A nanobody against an archaeal thioredoxin-like protein

An isoleucine on a helix, just beyond a run of glutamates, marked this site on a thioredoxin-like fold domain-containing protein from Archaea. The binder was a nanobody, numbered sequentially along its chain rather than by an antibody scheme. All structures were computed, and every outcome was judged from those modelled interfaces, with nothing measured.

Target sequence: MRNKIKVFVKGCRTCEEVLEMLEIGKCSGCELIVLSEEEEIKKYNIKVFPTIIINDKIKIEGKPNFPLICSEELYRFLEKNYSIN

Starting nanobody: QVQLQESGGGLVQAGGSLRLSCAGSGRLSDSYLVAWFRQAPGKEREFVSSIRWGDGRTVYRDSVKGRFTIARDNAANAVYLQMNSLKPEDTAVYYCAARDRSTGNLYWGQGTQVTVSS

Predicted structure:
Amino acid sequence: MRNKIKVFVKGCRTCEEVLEMLEIGKCSGCELIVLSEEEEIKKYNIKVFPTIIINDKIKIEGKPNFPLICSEELYRFLEKNYSIN
Amino acid sequence: QVQLQESGGGLVQAGGSLRLSCAGSGRLSDSYLVAWFRQAPGKEREFVSSIRWGDGRTVYRDSVKGRFTIARDNAANAVYLQMNSLKPEDTAVYYCAARDRSTGNLYWGQGTQVTVSS
């Protein structure tokens, strides 16, 4: 799977933890983009840090209580439960 | 190709200490990110700590910060997790994972059980 993963951060320890979770768990071909600029934060209406946006379709606010380890099962779960309305 | 073998798990009373080891059969090099995850019965696997082999940068889950220390040993081709001030909620199977950032390959160990009694 080749996904574009945006992570919005504000220099917090929780943000650092989530970034390492993603670096270990992402699929090898996935693009991880770290964003902290106010312009991008406003553009995506980000209010919680960290926030993960995948393919502009999935939004996870805060640290997830589930593993971010690449699998079809994970993405089906995310599409079902964390899709942007 | 790298095979990872965890050791050092066991039963310990609350407040006690354990040291976990993750030994690689193939050389861990500067491109590797090595991490510990854990999984308690009925729960999802969760991140515990990581170390970047190249520069030694570490990251910790908030709930273990100050109690757990991750370190590498180049000569032993291993990563250690020193776990102090253990609590019953630290009870889990602990897994070692290594990502070779240059190839994208991800390797997992088989896990080692840690049980903390009250």

That isoleucine, the target's Ile24, initially lay against the binder's Leu33, Ala35, Phe37 and Arg99, while the target's Glu17, Glu20 and Glu23 paired with binder arginines. Each round made changes to the parent sequence, the best nanobody up to that point.

Round 1 combined Arg57Leu in CDR2 with Arg99Pro in CDR3. Arg57 had only grazed the target's Glu16, whereas Arg99 had packed against Ile24 and hydrogen-bonded to the target backbone at Glu23, Ile24 and Lys26. Predicted affinity fell sharply, and no reliable pose emerged. Proline has no side-chain donor for those bonds, a plausible cause, although the two changes could not be separated.

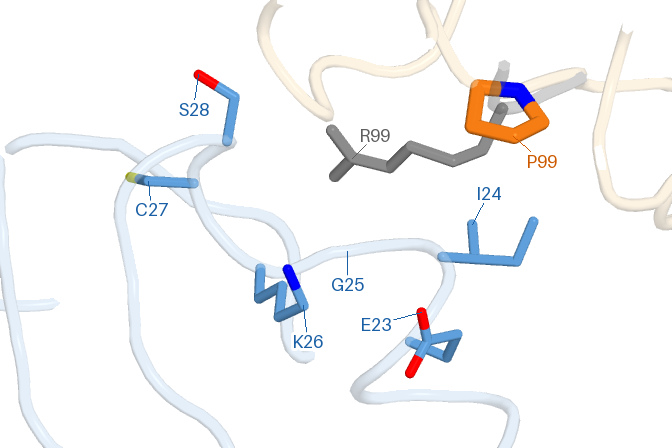
Arg99Pro laid onto the parent's pose near target Glu23 to Ser28, with the old side chain gray, the new one orange and target residues blue. Throughout, dashed lines are the polar contacts of just the one model drawn; the text follows the consensus of the predictions, so the two can differ.

Round 2 paired Arg57Ile with Leu106Ser in CDR3, replacing residues that brushed the target's Glu16 and Ile24, respectively. The variant ranked far lower and could not be placed with confidence. Such faint contacts hardly explained so large a loss.

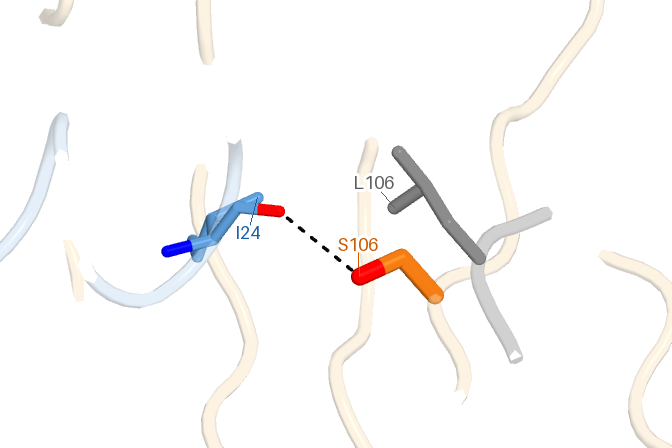
Leu106Ser with target Ile24.

Round 3 tested Arg57Tyr alone, at the same glancing contact with the target's Glu16. It came out behind in the prediction, without a dependable pose. Every replacement at 57 had removed a positive charge, so attraction to the acidic helix may have mattered even without close contact.

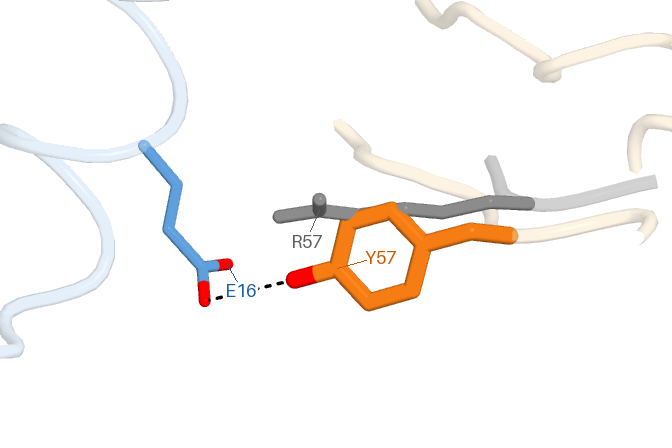
Arg57Tyr with target Glu16.

Round 4 made Ser50Gly in CDR2 together with Leu106Ala. The serine had hydrogen-bonded to the target's Glu20, and the leucine had skimmed Ile24. This pair scored far below the parent sequence, and its placement was uncertain. Losing the hydroxyl, the leucine's bulk or both could have been responsible.

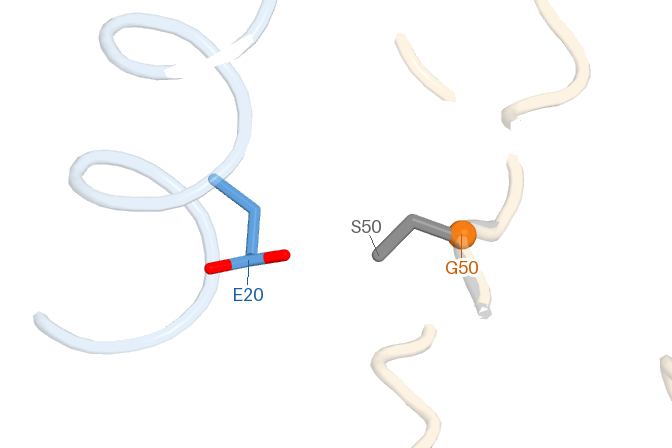
Ser50Gly laid onto the parent's pose beside target Glu20.

In round 5, Ser50Glu alone replaced that hydrogen-bond partner of the target's Glu20. The predicted effect was strongly negative, with no convincing complex. A longer, acidic side chain would probably have crowded and repelled the glutamate that serine had accommodated.

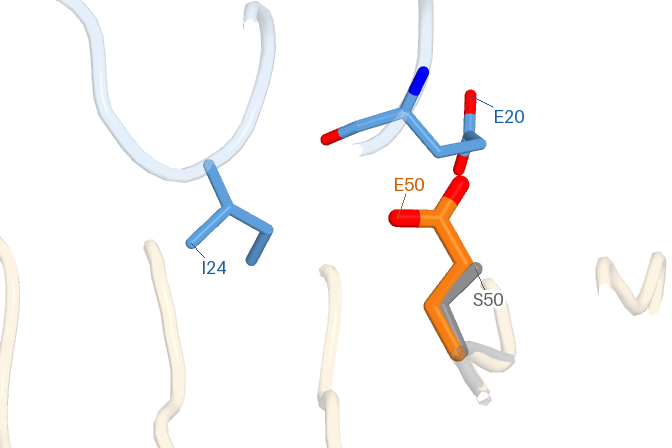
Ser50Glu laid onto the parent's pose near target Glu20 and Ile24.

Round 6 brought Arg99Gly and Leu106Ile, altering both the arginine that held the target backbone and the leucine at the fringe of the target's Ile24. The design ranked lower and lacked a trustworthy pose. Glycine could not have reached that backbone, but the isoleucine may also have contributed.

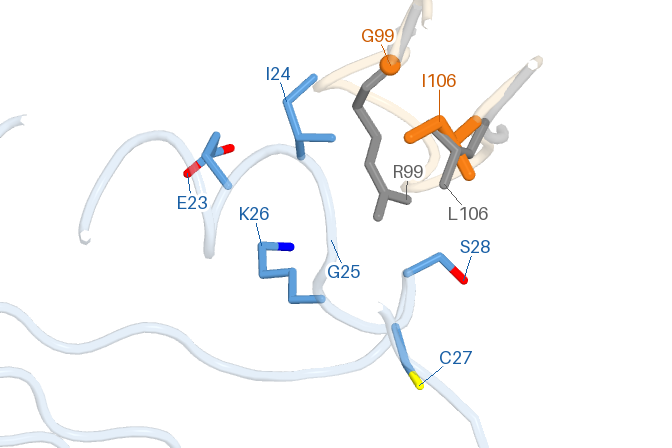
Arg99Gly and Leu106Ile laid onto the parent's pose near target Glu23 to Ser28.

Round 7 joined Leu33Ile in CDR1 to Thr103Ser in CDR3. Leu33 had rested on the target's Glu23 and Ile24, and Thr103 had made no consistent contact. Predicted affinity rose substantially, and this became the parent sequence. Ile33 kept the same partners, while Ser103 just reached the target's Ser28. Elsewhere, the binder's Phe47 gained packing on Ile24 as Ala35 lost it, Ser50 settled against Glu20, and Arg99 gave up its bond to the Glu23 backbone. The binder's Asp62 left an unfavorable position near the target's Glu17 and formed a salt bridge with Arg13. A subtle reseating of the interface seemed likely, though neither change could be credited alone.

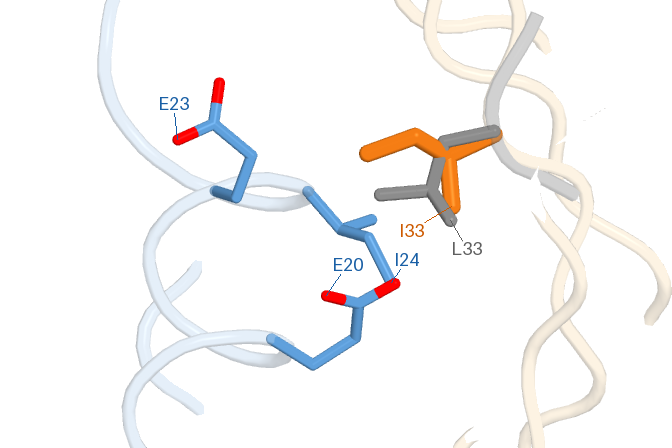
Leu33Ile with target Glu20, Glu23 and Ile24.

Round 8 tried Ile33Thr with Arg99Val. Ile33 had packed on the target's Glu23 and Ile24; Arg99 had contacted Ile24 and Lys26 and bonded to their backbone, close to that lysine's positive charge. The variant came out far behind in the prediction, with no settled pose. Threonine offered less nonpolar surface and valine no side-chain donor, so either might have hurt.

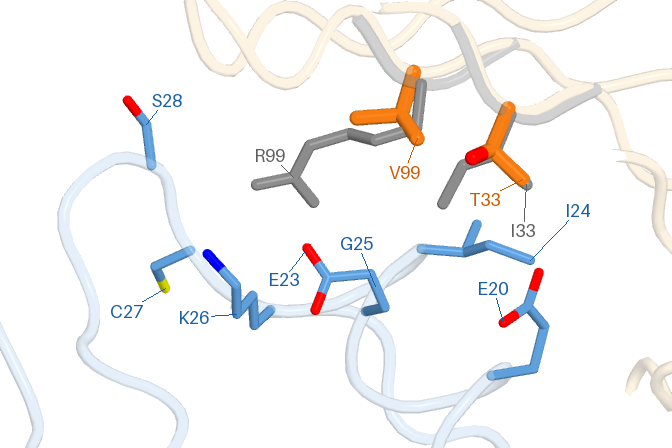
Arg99Val and Ile33Thr laid onto the parent's pose near target Glu20 and Glu23 to Ser28.

Round 9 introduced Ser50Tyr and Leu106Trp. The serine had sat against the target's Glu20 and bonded to it, while the leucine had lightly touched Ile24 and Ile69. The result scored well below the parent sequence, and the nanobody bound differently in the model. Tyr50 now met the target's Ile24, Pro67 and Ile69 and bonded to the Leu68 backbone, with Trp106 also on Ile69. The rings were perhaps too bulky for the original arrangement.

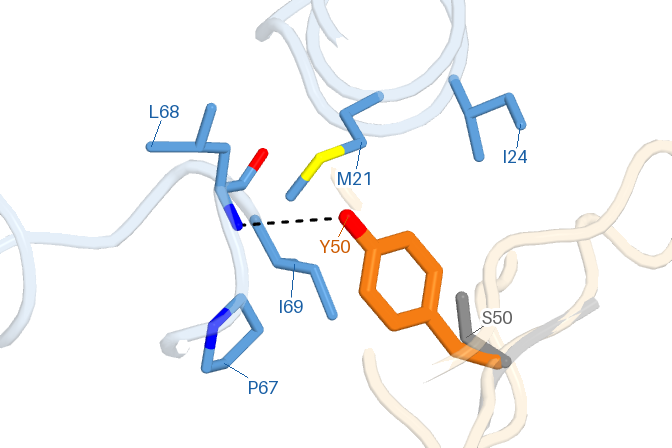
Ser50Tyr, with the old binder laid onto the new pose, near target Met21, Ile24, Pro67, Leu68 and Ile69.

Round 10 made Arg99Met alone, at the residue bonded to the backbone of the target's Ile24 and Lys26. Predicted affinity dropped steeply, and no credible pose was found. Methionine is long and flexible but has neither a charge nor a side-chain donor, suggesting that packing alone was insufficient.

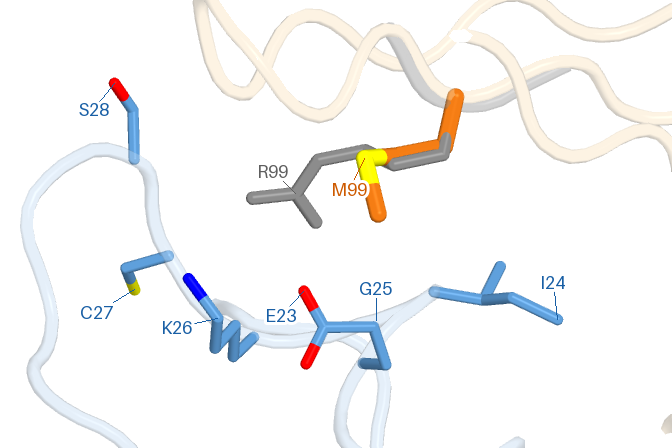
Arg99Met laid onto the parent's pose near target Glu23 to Ser28.

Round 11 addressed the same backbone contacts with Arg99His. It ranked much lower, again without a well-defined complex. Histidine can donate hydrogen bonds, but it is shorter and mostly neutral, and may have been unable to reach or satisfy the carbonyls at the helix end.

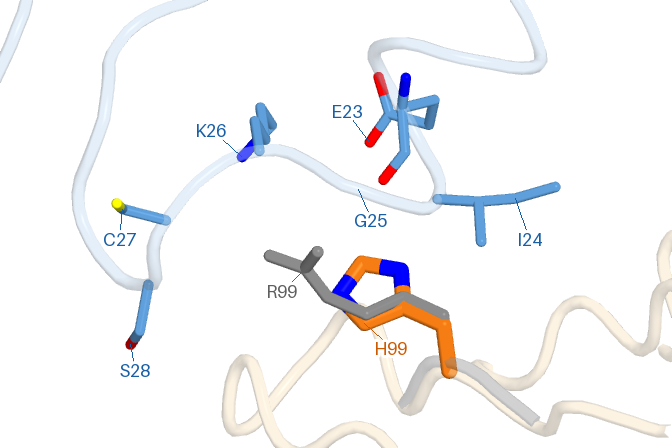
Arg99His laid onto the parent's pose near target Glu23 to Ser28.

Round 12 tested Leu106Ile by itself, where leucine had grazed the target's Ile24 and Ile69. The predicted effect was large and negative. Ile106 retained only the faint Ile24 contact, and the binder's Arg99 regained its bond to the Glu23 backbone. These small shifts did not account for the loss; branching nearer the backbone might have disturbed CDR3.

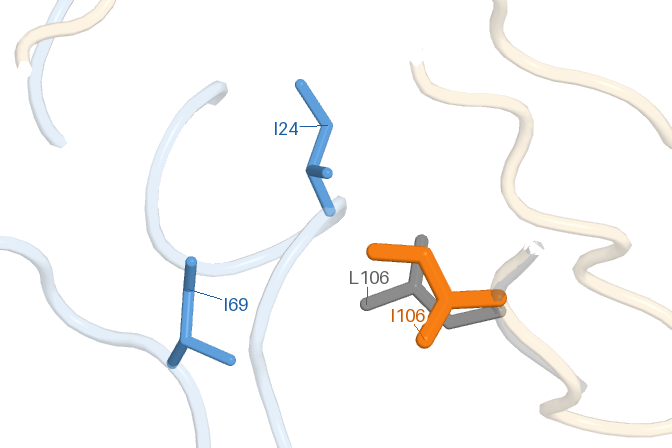
Leu106Ile with target Ile24 and Ile69.

Round 13 made Arg99Lys, where arginine had held the backbone of the target's Ile24 and Lys26 while lying near the latter's charge. Lysine came out ahead in the prediction and entered the parent sequence. It preserved the backbone bonds and Ile24 packing, but no longer pressed against Lys26 or sat near its charge. The binder's Ser103 gained a backbone hydrogen bond to the target's Ser28, and Leu106 packed on Ile69. The compact ammonium group apparently capped the helix with less repulsion.

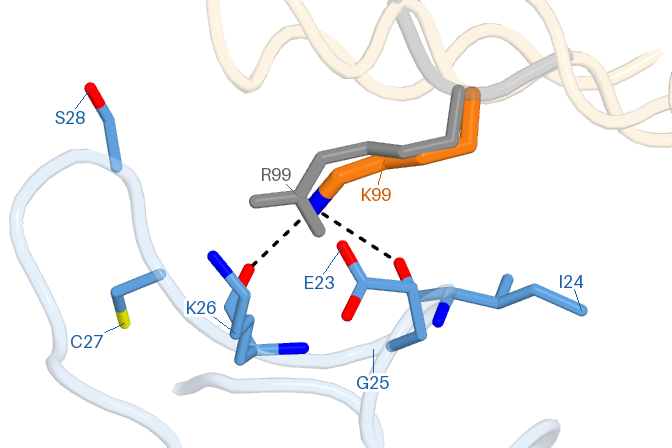
Arg99Lys with target Glu23 to Ser28.

Round 14 applied Arg52Tyr to a CDR2 residue salt-bridged to the target's Glu20. It scored below the parent sequence. Tyr52 hydrogen-bonded to Glu20 and lay against it, but the binder's Ile33 and Arg101 lost their packing on Glu23. A neutral hydroxyl was probably a poorer partner for the carboxylate than arginine.

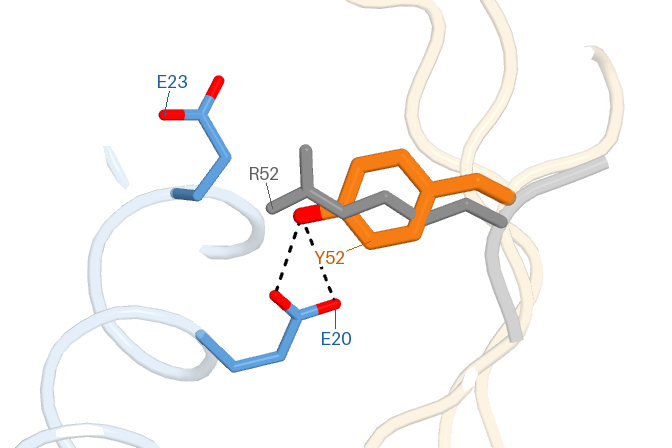
Arg52Tyr with target Glu20 and Glu23.

Round 15 combined Asp55Ser, at a CDR2 position without steady target contact, and Lys99Arg, at the backbone contact with the target's Ile24 and Lys26. Predicted affinity fell. Ser55 found no lasting partner either. Arg99 kept the backbone bonds but again approached the charge of Lys26, and the binder's Ser103 lost its bond to Ser28. This mirrored round 13, making the arginine the likelier cause.

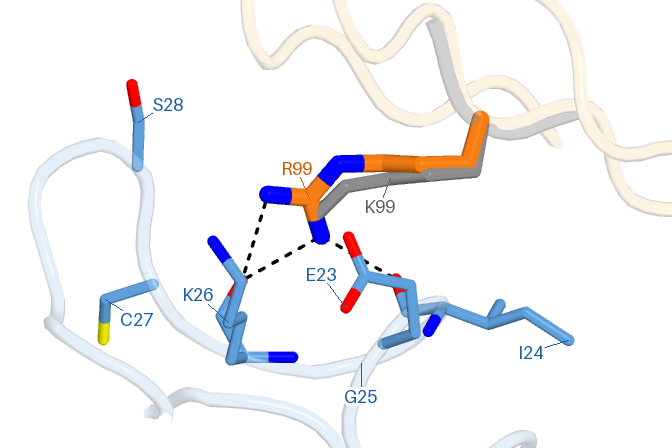
Lys99Arg with target Glu23 to Ser28.

Round 16 placed Arg101His and Ser103His in CDR3. Arg101 had packed and formed a salt bridge with the target's Glu23, and Ser103 had bonded through its backbone to Ser28. The pair ranked far lower. His101 still lay against Glu23 but exchanged the salt bridge for a hydrogen bond, and His103 only brushed Ser28. The binder's Lys99 gained a bond to the Glu23 backbone, while Ile33 lost its packing on Glu23 and Leu106 on Ile69. Lost charge and a displaced loop were both possible explanations.

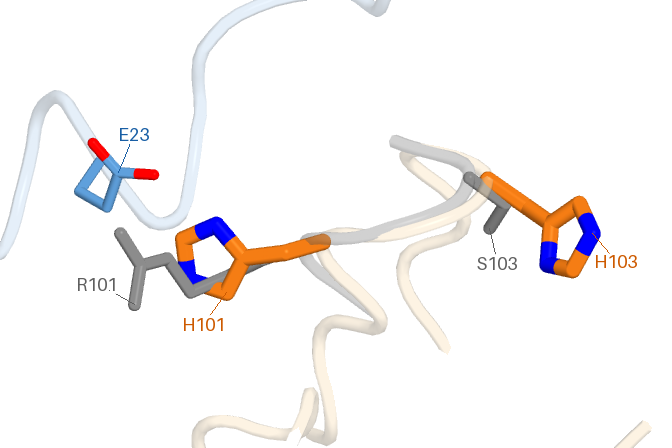
Arg101His and Ser103His with target Glu23.

The best design was that of round 13, carrying Leu33Ile, Arg99Lys and Thr103Ser. It ranked far above the starting nanobody, with a confidently predicted interface.

Final nanobody: QVQLQESGGGLVQAGGSLRLSCAGSGRLSDSYIVAWFRQAPGKEREFVSSIRWGDGRTVYRDSVKGRFTIARDNAANAVYLQMNSLKPEDTAVYYCAAKDRSSGNLYWGQGTQVTVSS

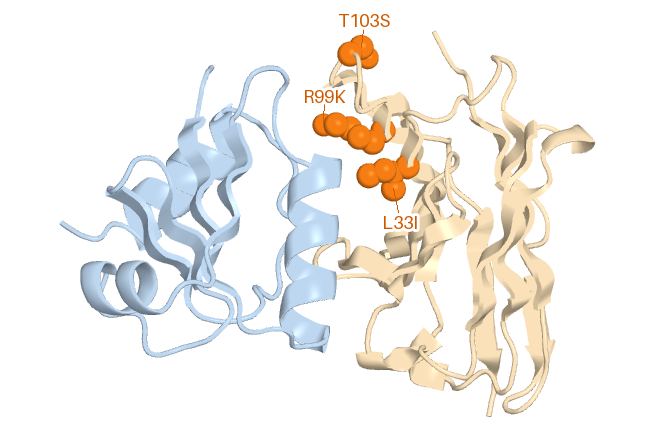
The final complex, with the target pale blue, the binder pale orange and side chains differing from the start as orange spheres.

Overall, the predictions favored nonpolar cover for the target's Ile24, supplied by the binder's Ile33, Phe37 and Phe47, with Leu106 and Trp108 on the target's Ile69. Along the acidic helix, the preferred design kept binder Arg52, Arg61 and Arg101 opposite Glu20, Glu17 and Glu23, respectively, and a small hydroxyl at 50, although Arg61 was never varied. At binder position 99, the predictions favored a long, positively charged donor for the target backbone at Ile24 and Lys26, lysine above arginine, with the neighboring Ser103 reaching Ser28. They disfavored uncharged residues at 99, an acid at 50, tyrosine in place of Arg52 or Arg57, and even the modest swap of Leu106 for isoleucine.